Side-chain replacements in a minibinder designed against dTDP-4-dehydrorhamnose 3,5-epimerase

The target was dTDP-4-dehydrorhamnose 3,5-epimerase from Actinomycetota, an enzyme of the pathway that makes dTDP-L-rhamnose. The sequence used may represent one domain of the protein.

Target sequence: MKYTELGVAGVHLVELEPFTDDRGAFARSFDADEFEARGMRPRVAQCNTSWNHRAGTLRGLHLSLPGHPESKFIRCTRGAIVDVAVDVRPDSPTYLKHVQVELSADNRHGLYLPPHLAHAYITLTDDTEVLYMVSVPYAPGAEMGYPYDDPAFGIRWPREVAVISDKDASWPAFDAEANAALFAAGVSA

The starting design was a 91-residue minibinder with the sequence: GDDDYEGYTPEQREEAKKFKRQFDEVKDLVKAEGLKMTKSQKLFLQPILYFPKEGQPLVLDVLEKKKGKDAEKMKKIAKIFKKYMKELLKR

Computed backbone of the complex, before any changes:
């Protein structure tokens, strides 16, 4: 696999290196030793799949709270998405920067997110499926979020939002002091 | 992940029910003071119960100091929440 670190610290684009023959192709799509060698979390605790009926379905921005070190490794297995990660880590050299990446069944790209980024995607096609592997088991209440359109982030979404959950439409506005307090609260443990 | 996530284990469901009950108790105390939280305020406040006990006041302290337009309401809610957390530590 080919690894490229993007403009948010610890975020990696992962491209397949397929072996092609007349049947199609074979590629390794996850390697724990290669992840560990690059400082990426190698554990897969759970895999999640989301199904999206309509293009313009937005999920996020979701933030794993400090003290719950959930990394994500994301692929679009049917259709296409634009995946966005915002760096809300107060001590990060890329604080308040974001990355925006197209993931699709056609490009077969993976995106690795270190823990504690604000993560969202929007679907570009109907009947879009997203698979993501997480480094820790899901924990009740270990999640918060920020609005997908918060002006603090400057995200330019590639299309209008057609479908969003009431919860994802209701996240509190980003506040830098409150965000820093969330990270400080997690470290107190 | 939402509170309604169907993929919880039985142990995670019991933990989620405990924290939901605790947050419902805080909501009742806020209502008894004649106040009401918006959905965004609930979404920010509910996760605080999942932090270590030592960290919870740090977040609530920021809320007590913030905001021009909802500042007085949020100060009152933060104080109610802190008082509730002190009572939990005694149990």
């Amino acid at each position: 696999m080919k690894y490229t670190e993007l403009g948010v610290a610890g975020v990696h684009l992962v491209e397949l290196e397929p072996f092609t023959d007349d049947r199609g192709a074979f590629a390794r799509s996850f390697d724990a030793d290669e992840f560990e060698a690059r400082g990426m979390r190698p554990r897969v605790a759970q895999c999640n799949t989301s199904w999206n009926h309509r293009a313009g379905t937005l999920r996020g921005l979701h933030l794993s709270l400090p003290g719950h070190p959930e990394s994500k490794f994301i692929r679009c297995t049917r259709g296409a998405i634009v995946d966005v990660a915002v760096d809300v880590r107060p001590d990060s050299p890329t604080y308040l920067k974001h990355v925006q990446v197209e993931l699709s069944a056609d490009n077969r790209h993976g995106l690795y997110l270190p823990p504690h980024l604000a993560h969202a995607y929007i679907t570009l096609t109907d009947d879009t499926e997203v698979l993501y592997m997480v480094s820790v088991p899901y924990a009740p209440g270990a999640e918060m979020g920020y609005p997908y359109d918060d002006p603090a982030f400057g995200i330019r979404w590639p299309r209008e939002v057609a479908v969003i959950s009431d919860k994802d439409a209701s996240w509190p506005a980003f506040d830098a002091e409150a965000n820093a307090a969330l990270f400080a609260a997690g470290v107190s443990a | 992940g939402d509170d309604d996530y169907e993929g919880y284990t039985p142990e995670q469901r019991e933990e989620a029910k405990k924290f939901k009950r605790q947050f419902d108790e805080v909501k009742d105390l806020v209502k008894a003071e004649g106040l009401k939280m918006t959905k965004s305020q609930k979404l920010f406040l509910q996760p605080i119960l999942y932090f270590p006990k030592e960290g919870q006041p740090l977040v609530l302290d920021v809320l007590e100091k913030k905001k021009g337009k909802d500042a007085e309401k949020m100060k009152k809610i933060a104080k109610i929440f802190k008082k509730y957390m002190k009572e939990l530590l005694k149990r």

The site lay mostly in the C-terminal part of the target. It included a loop bearing Tyr138 and Pro140, the nearby strand residue Met144, a stretch from Asp166 to Asp175, and an alanine-rich helix beginning around Glu177. Leu65, from an earlier loop, adjoined these segments.

All structures were computed, and every effect on binding reflects how a structure prediction model rated the interface, with nothing measured. Each candidate carried one replacement in the binder and was compared with the best design so far, initially the starting design.

1. Tyr50Val, in the binder's second helix, scored far below the starting design. The tyrosine had rested against target Pro140 and Gly141, whereas the valine candidate could not be placed on the target with confidence. A flat aromatic ring suits the shallow surface offered by proline and glycine, and the short, branched valine probably could not cover it.

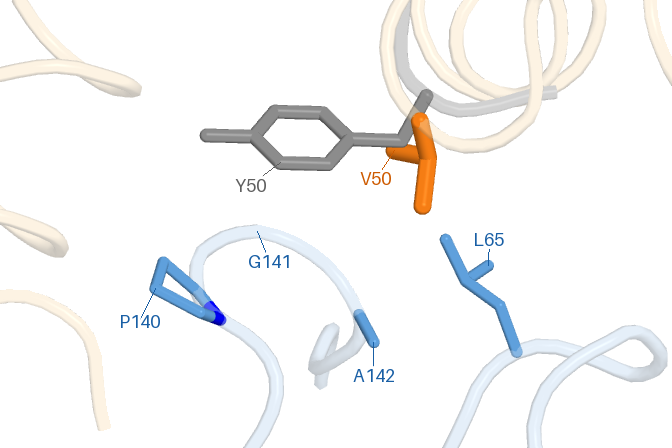
Tyr50Val beside target Pro140 and Gly141, with the old side chain in gray, the new one in orange and target residues in blue. The close-ups each come from a single predicted structure, whose polar contacts are dashed; only those that persist from model to model count as bonds in the text.

2. With Gln12Ala, in the first helix, predicted binding was greatly reduced. The glutamine had hydrogen-bonded to the backbone of target Tyr138 and lain against Pro140. Alanine has neither the amide nor the reach for this role, which may explain why no reliable binding arrangement emerged.

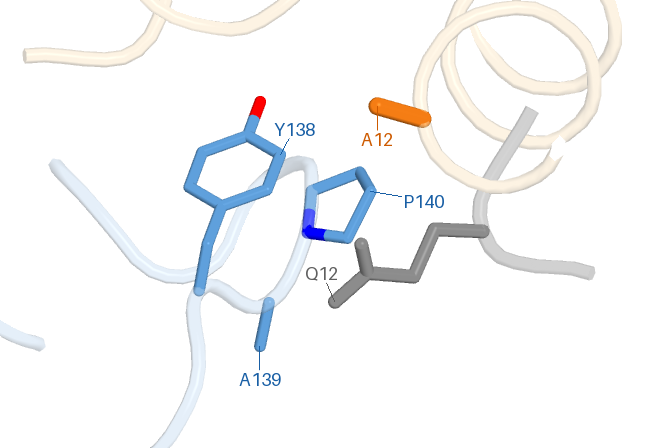
Gln12Ala with target Tyr138, Ala139 and Pro140.

3. The Tyr5Ser candidate was much less likely to bind, by the model. Tyr5, in the binder's N-terminal loop, had packed against target Tyr138, and with serine the position of the binder became uncertain. Serine keeps a hydroxyl but lacks the ring, suggesting that aromatic bulk was the useful feature here.

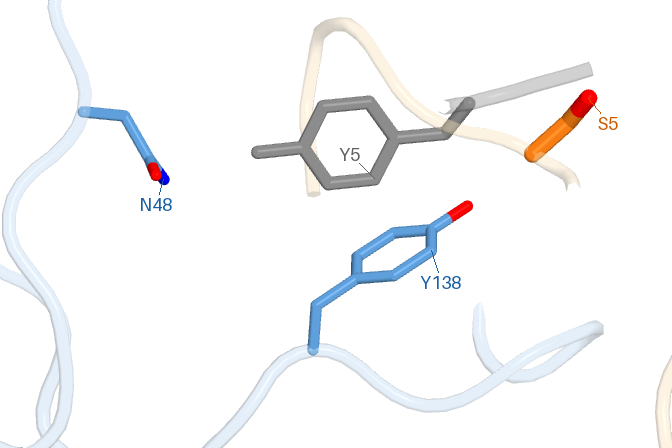
Tyr5Ser near target Asn48 and Tyr138, with the variant laid onto the earlier design's pose.

4. Leu58Ser, in the third helix, sharply reduced predicted binding. The leucine had touched Ala184 on the target's helix, and the serine candidate yielded no dependable complex. An alanine methyl group offers a hydroxyl no hydrogen-bonding partner, so the loss of nonpolar character was a plausible cause. The starting design remained the best so far.

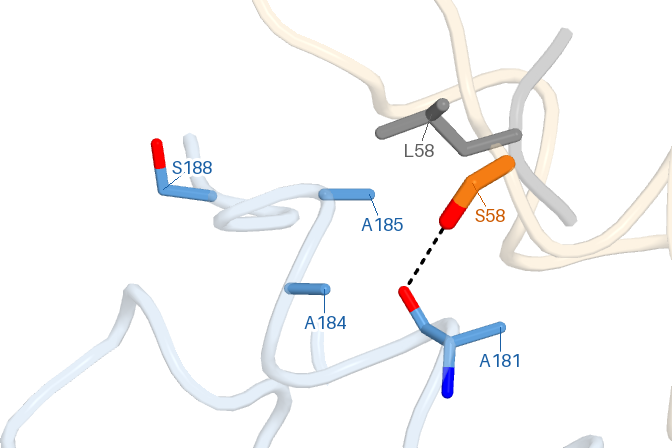
Leu58Ser facing target Ala181, Ala184, Ala185 and Ser188.

5. Gly1Ser left predicted binding essentially unchanged. Neither residue held a persistent contact with the target in this comparison, consistent with a mobile chain end that could accommodate a small polar side chain. Glycine was retained.

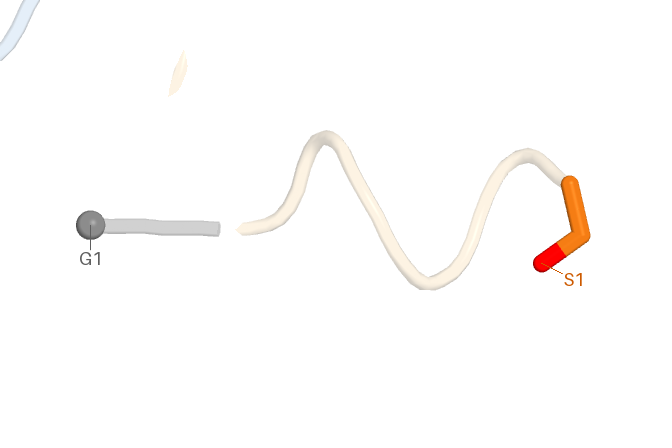
Gly1Ser, with the old binder laid onto the new pose and no target residue near enough to draw.

6. Phe81Met, in the fourth helix, scored above the starting design and became the best design so far. Neither side chain was in steady contact with the target, so the contacts did not explain the gain. Methionine is hydrophobic but more flexible than phenylalanine, and it may have fitted better within the binder itself.

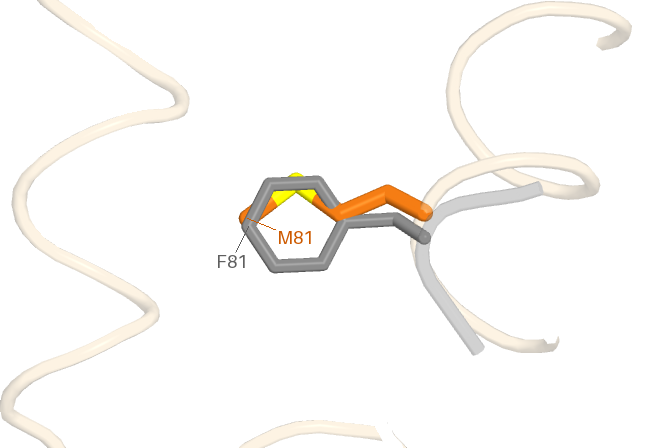
Phe81Met, with no target residue close enough to be shown.

7. Met85Gln, made on the design carrying Met81, was less likely to bind, by the model, and was discarded. This fourth-helix position lay off the interface with either residue, yet binder Phe44 lost its contact with target Leu182. A polar amide in place of methionine may have disturbed the internal packing that supported the binding face.

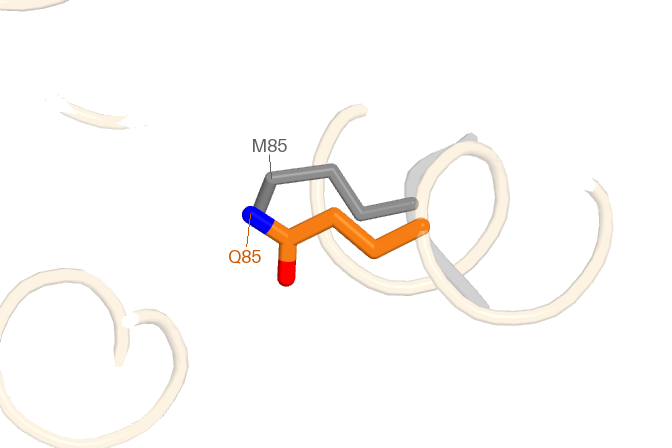
Met85Gln, which has no target residue near enough to draw.

8. Predicted binding was improved by Lys75Ala, which was carried forward alongside Met81. This position, also in the fourth helix, had no lasting contact with the target before or after. Alanine favors helical structure and removes a positive charge from a lysine-rich segment, but any link between these properties and the gain remained conjecture.

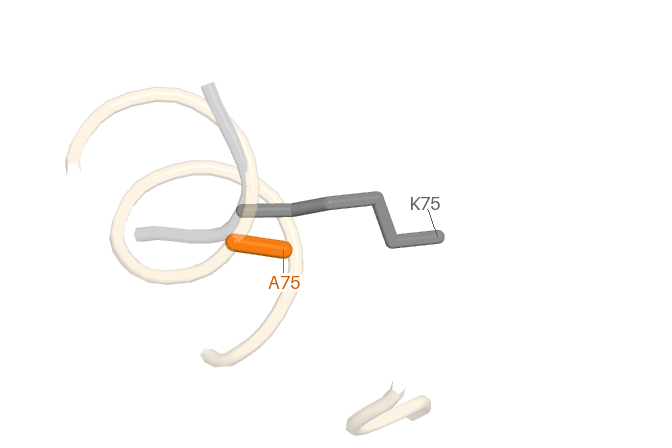
Lys75Ala, with no target residue within drawing range.

9. Pro52Ala, in the loop after the second helix, scored far below the best design so far. Proline had packed against target Ala189, and alanine did not keep this contact. The binder also shifted: its Tyr8 and Tyr50 both lost target Pro140, its Phe44 lost Ala178, and its Phe51 gained Ala142. Because proline restricts the backbone, these scattered changes suggested that it had held the loop in a shape that seated the wider interface.

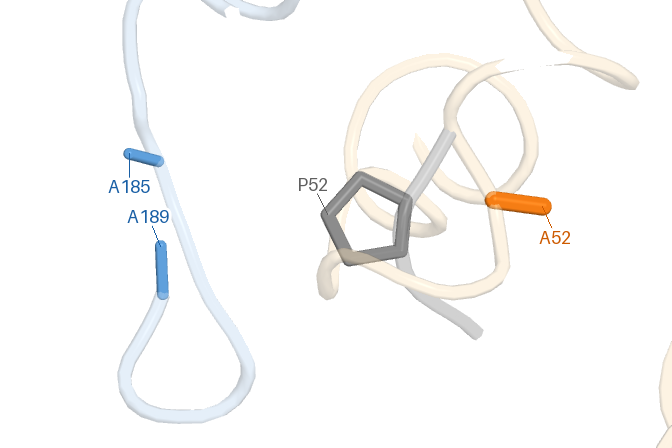
Pro52Ala next to target Ala185 and Ala189.

10. For Leu43Val, in the second helix, predicted binding was severely reduced. Leucine had lain against target Lys167, Ser170 and Trp171, but valine no longer reached Lys167. Binder Lys39 also lost its packing and salt bridge with target Asp166, and binder Phe44 parted from Ala178. Valine is shorter and branches close to the backbone, where it is less favorable in a helix, so it probably fitted this surface poorly despite being hydrophobic.

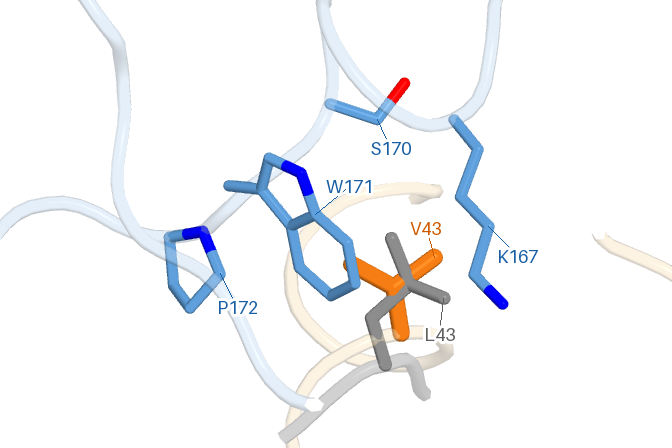
Leu43Val among target Lys167, Ser170, Trp171 and Pro172.

11. Val62Leu, in the third helix, scored below the best design so far and was not kept. Valine had touched target Glu177 and Ala181. Leucine retained Glu177 but met Ala178 instead of Ala181. The helices may have been too close here for the longer side chain to settle as valine had.

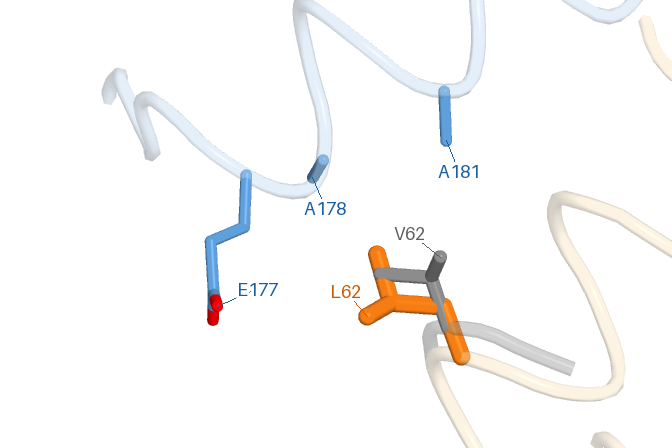
Val62Leu against target Glu177, Ala178 and Ala181.

12. With Leu58Val, predicted binding was about the same, and leucine stayed in place. In the best design so far, Leu58 touched both Ala184 and Ala185 of the target, while valine kept only Ala185. Read beside the serine result, this suggested that hydrophobic character mattered more than length at this position.

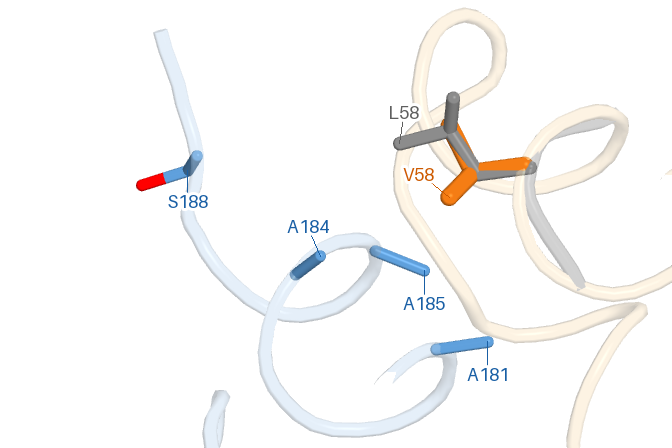
Leu58Val alongside target Ala181, Ala184 and Ala185.

13. Glu6Asp, in the N-terminal loop, scored roughly level with the best design so far and was not adopted. Neither acidic side chain engaged the target consistently, and the replacement preserved the charge. A salt bridge appeared between binder Asp2 and target Arg59, but brought no evident advantage.

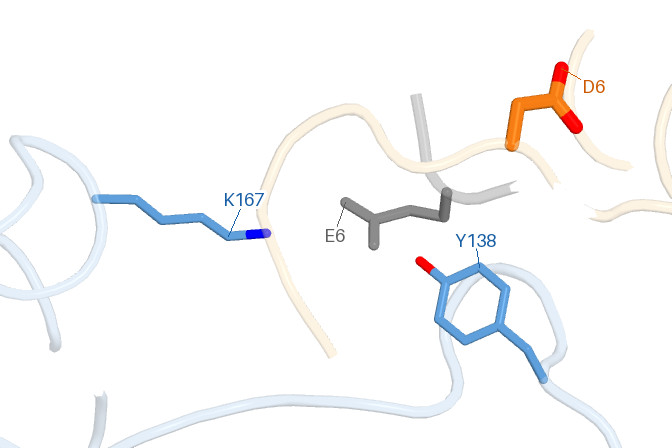
Glu6Asp in the vicinity of target Tyr138 and Lys167.

14. The Phe51Leu candidate was more likely to bind, by the model, and became the best design so far, retaining Ala75 and Met81. In the loop after the second helix, phenylalanine had contacted target Leu65, Leu182 and Ala185. Leucine kept Leu65 and Ala185 but gave up Leu182, while binder Pro47 gained a contact with target Met144. The smaller aliphatic side chain may have let the neighboring helix settle more closely against this hydrophobic patch.

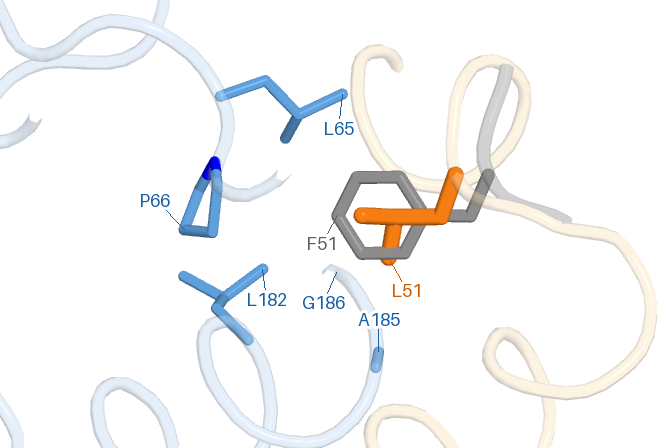
Phe51Leu with target Leu65, Leu182 and Ala185.

15. Predicted binding was largely unchanged by Lys39Tyr, in the second helix, so lysine was kept. It had packed against target Asp166 and Ser170 and formed a salt bridge with Asp166. Tyrosine lay against Lys167 and Ser170 instead, and binder Ser40 lost contact with target Pro172. The salt bridge thus appeared dispensable, at least when an aromatic ring supplied alternative packing.

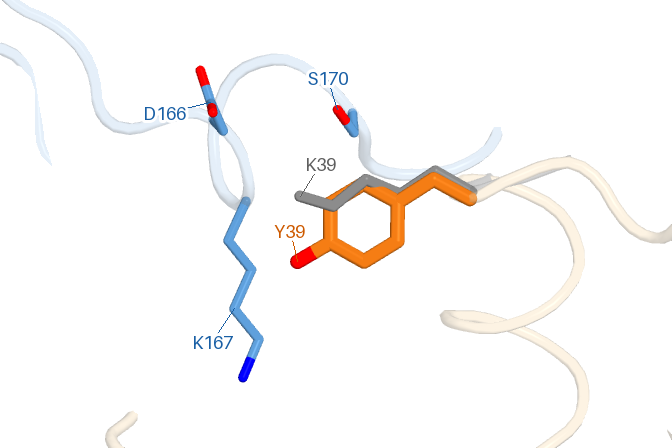
Lys39Tyr near target Asp166, Lys167 and Ser170.

16. Phe44Tyr, also in the second helix, reduced predicted binding and was set aside. Phenylalanine had sat against target Met144, Pro172 and Leu182, and tyrosine exchanged the Leu182 contact for Ala178. Elsewhere, binder Gln12 lost its hydrogen bond to the backbone of target Tyr138, and binder Ser40 lost Pro172. The added hydroxyl was probably hard to accommodate in these nonpolar surroundings.

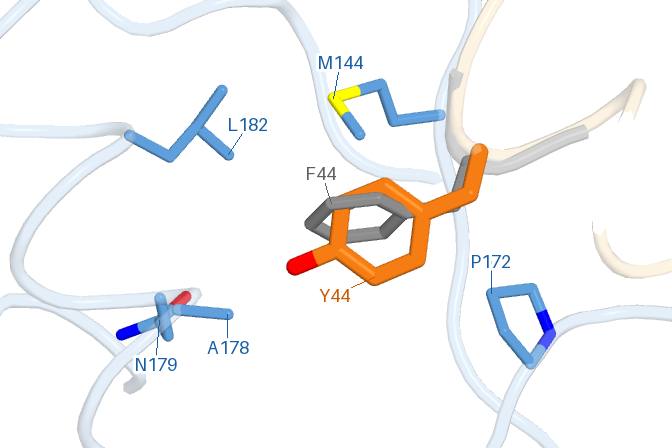
Phe44Tyr surrounded by target Met144, Pro172, Ala178 and Leu182.

The best design overall combined Phe51Leu, Lys75Ala and Phe81Met. It scored far above the starting design, and its interface was predicted with confidence. Of the replaced positions, only 51 contacted the target.

Final sequence: GDDDYEGYTPEQREEAKKFKRQFDEVKDLVKAEGLKMTKSQKLFLQPILYLPKEGQPLVLDVLEKKKGKDAEKMAKIAKIMKKYMKELLKR

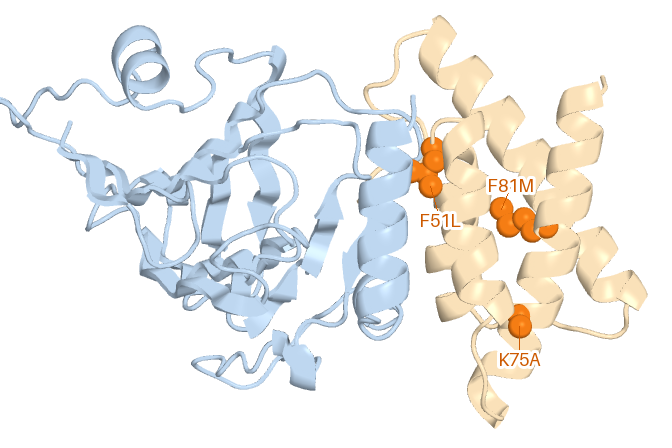
The whole final complex, with the target in pale blue, the binder in pale orange and the side chains that differ from the start as orange spheres.

Taken together, the predictions favored a mainly hydrophobic interface with closely matched side-chain sizes. At the target's Tyr138–Gly141 loop, they favored an aromatic ring at binder position 50 and a glutamine at 12 able to reach the backbone of Tyr138. Tyrosine was also strongly preferred to serine at 5, although it made no steady contact in the final complex. In the second helix, the preferred residues were leucine at 43, against target Lys167, Ser170 and Trp171, and phenylalanine at 44, against Met144, Pro172 and Leu182. The following loop did best with leucine at 51 and proline at 52. The target's alanine-rich helix favored a nonpolar residue at 58, either leucine or valine, and a compact valine at 62.

The changes to avoid, according to the predictions, were shrinking the side chains at 5, 12, 43 and 50, removing Pro52, enlarging Val62, and introducing polar groups at 44, 58 or 85. Positions 1, 6 and 39 tolerated the replacements tried. Away from the interface, the model favored alanine at 75 and methionine at 81 and 85, suggesting that this target was best served when the helix behind the binding face was also well suited to the binder's fold.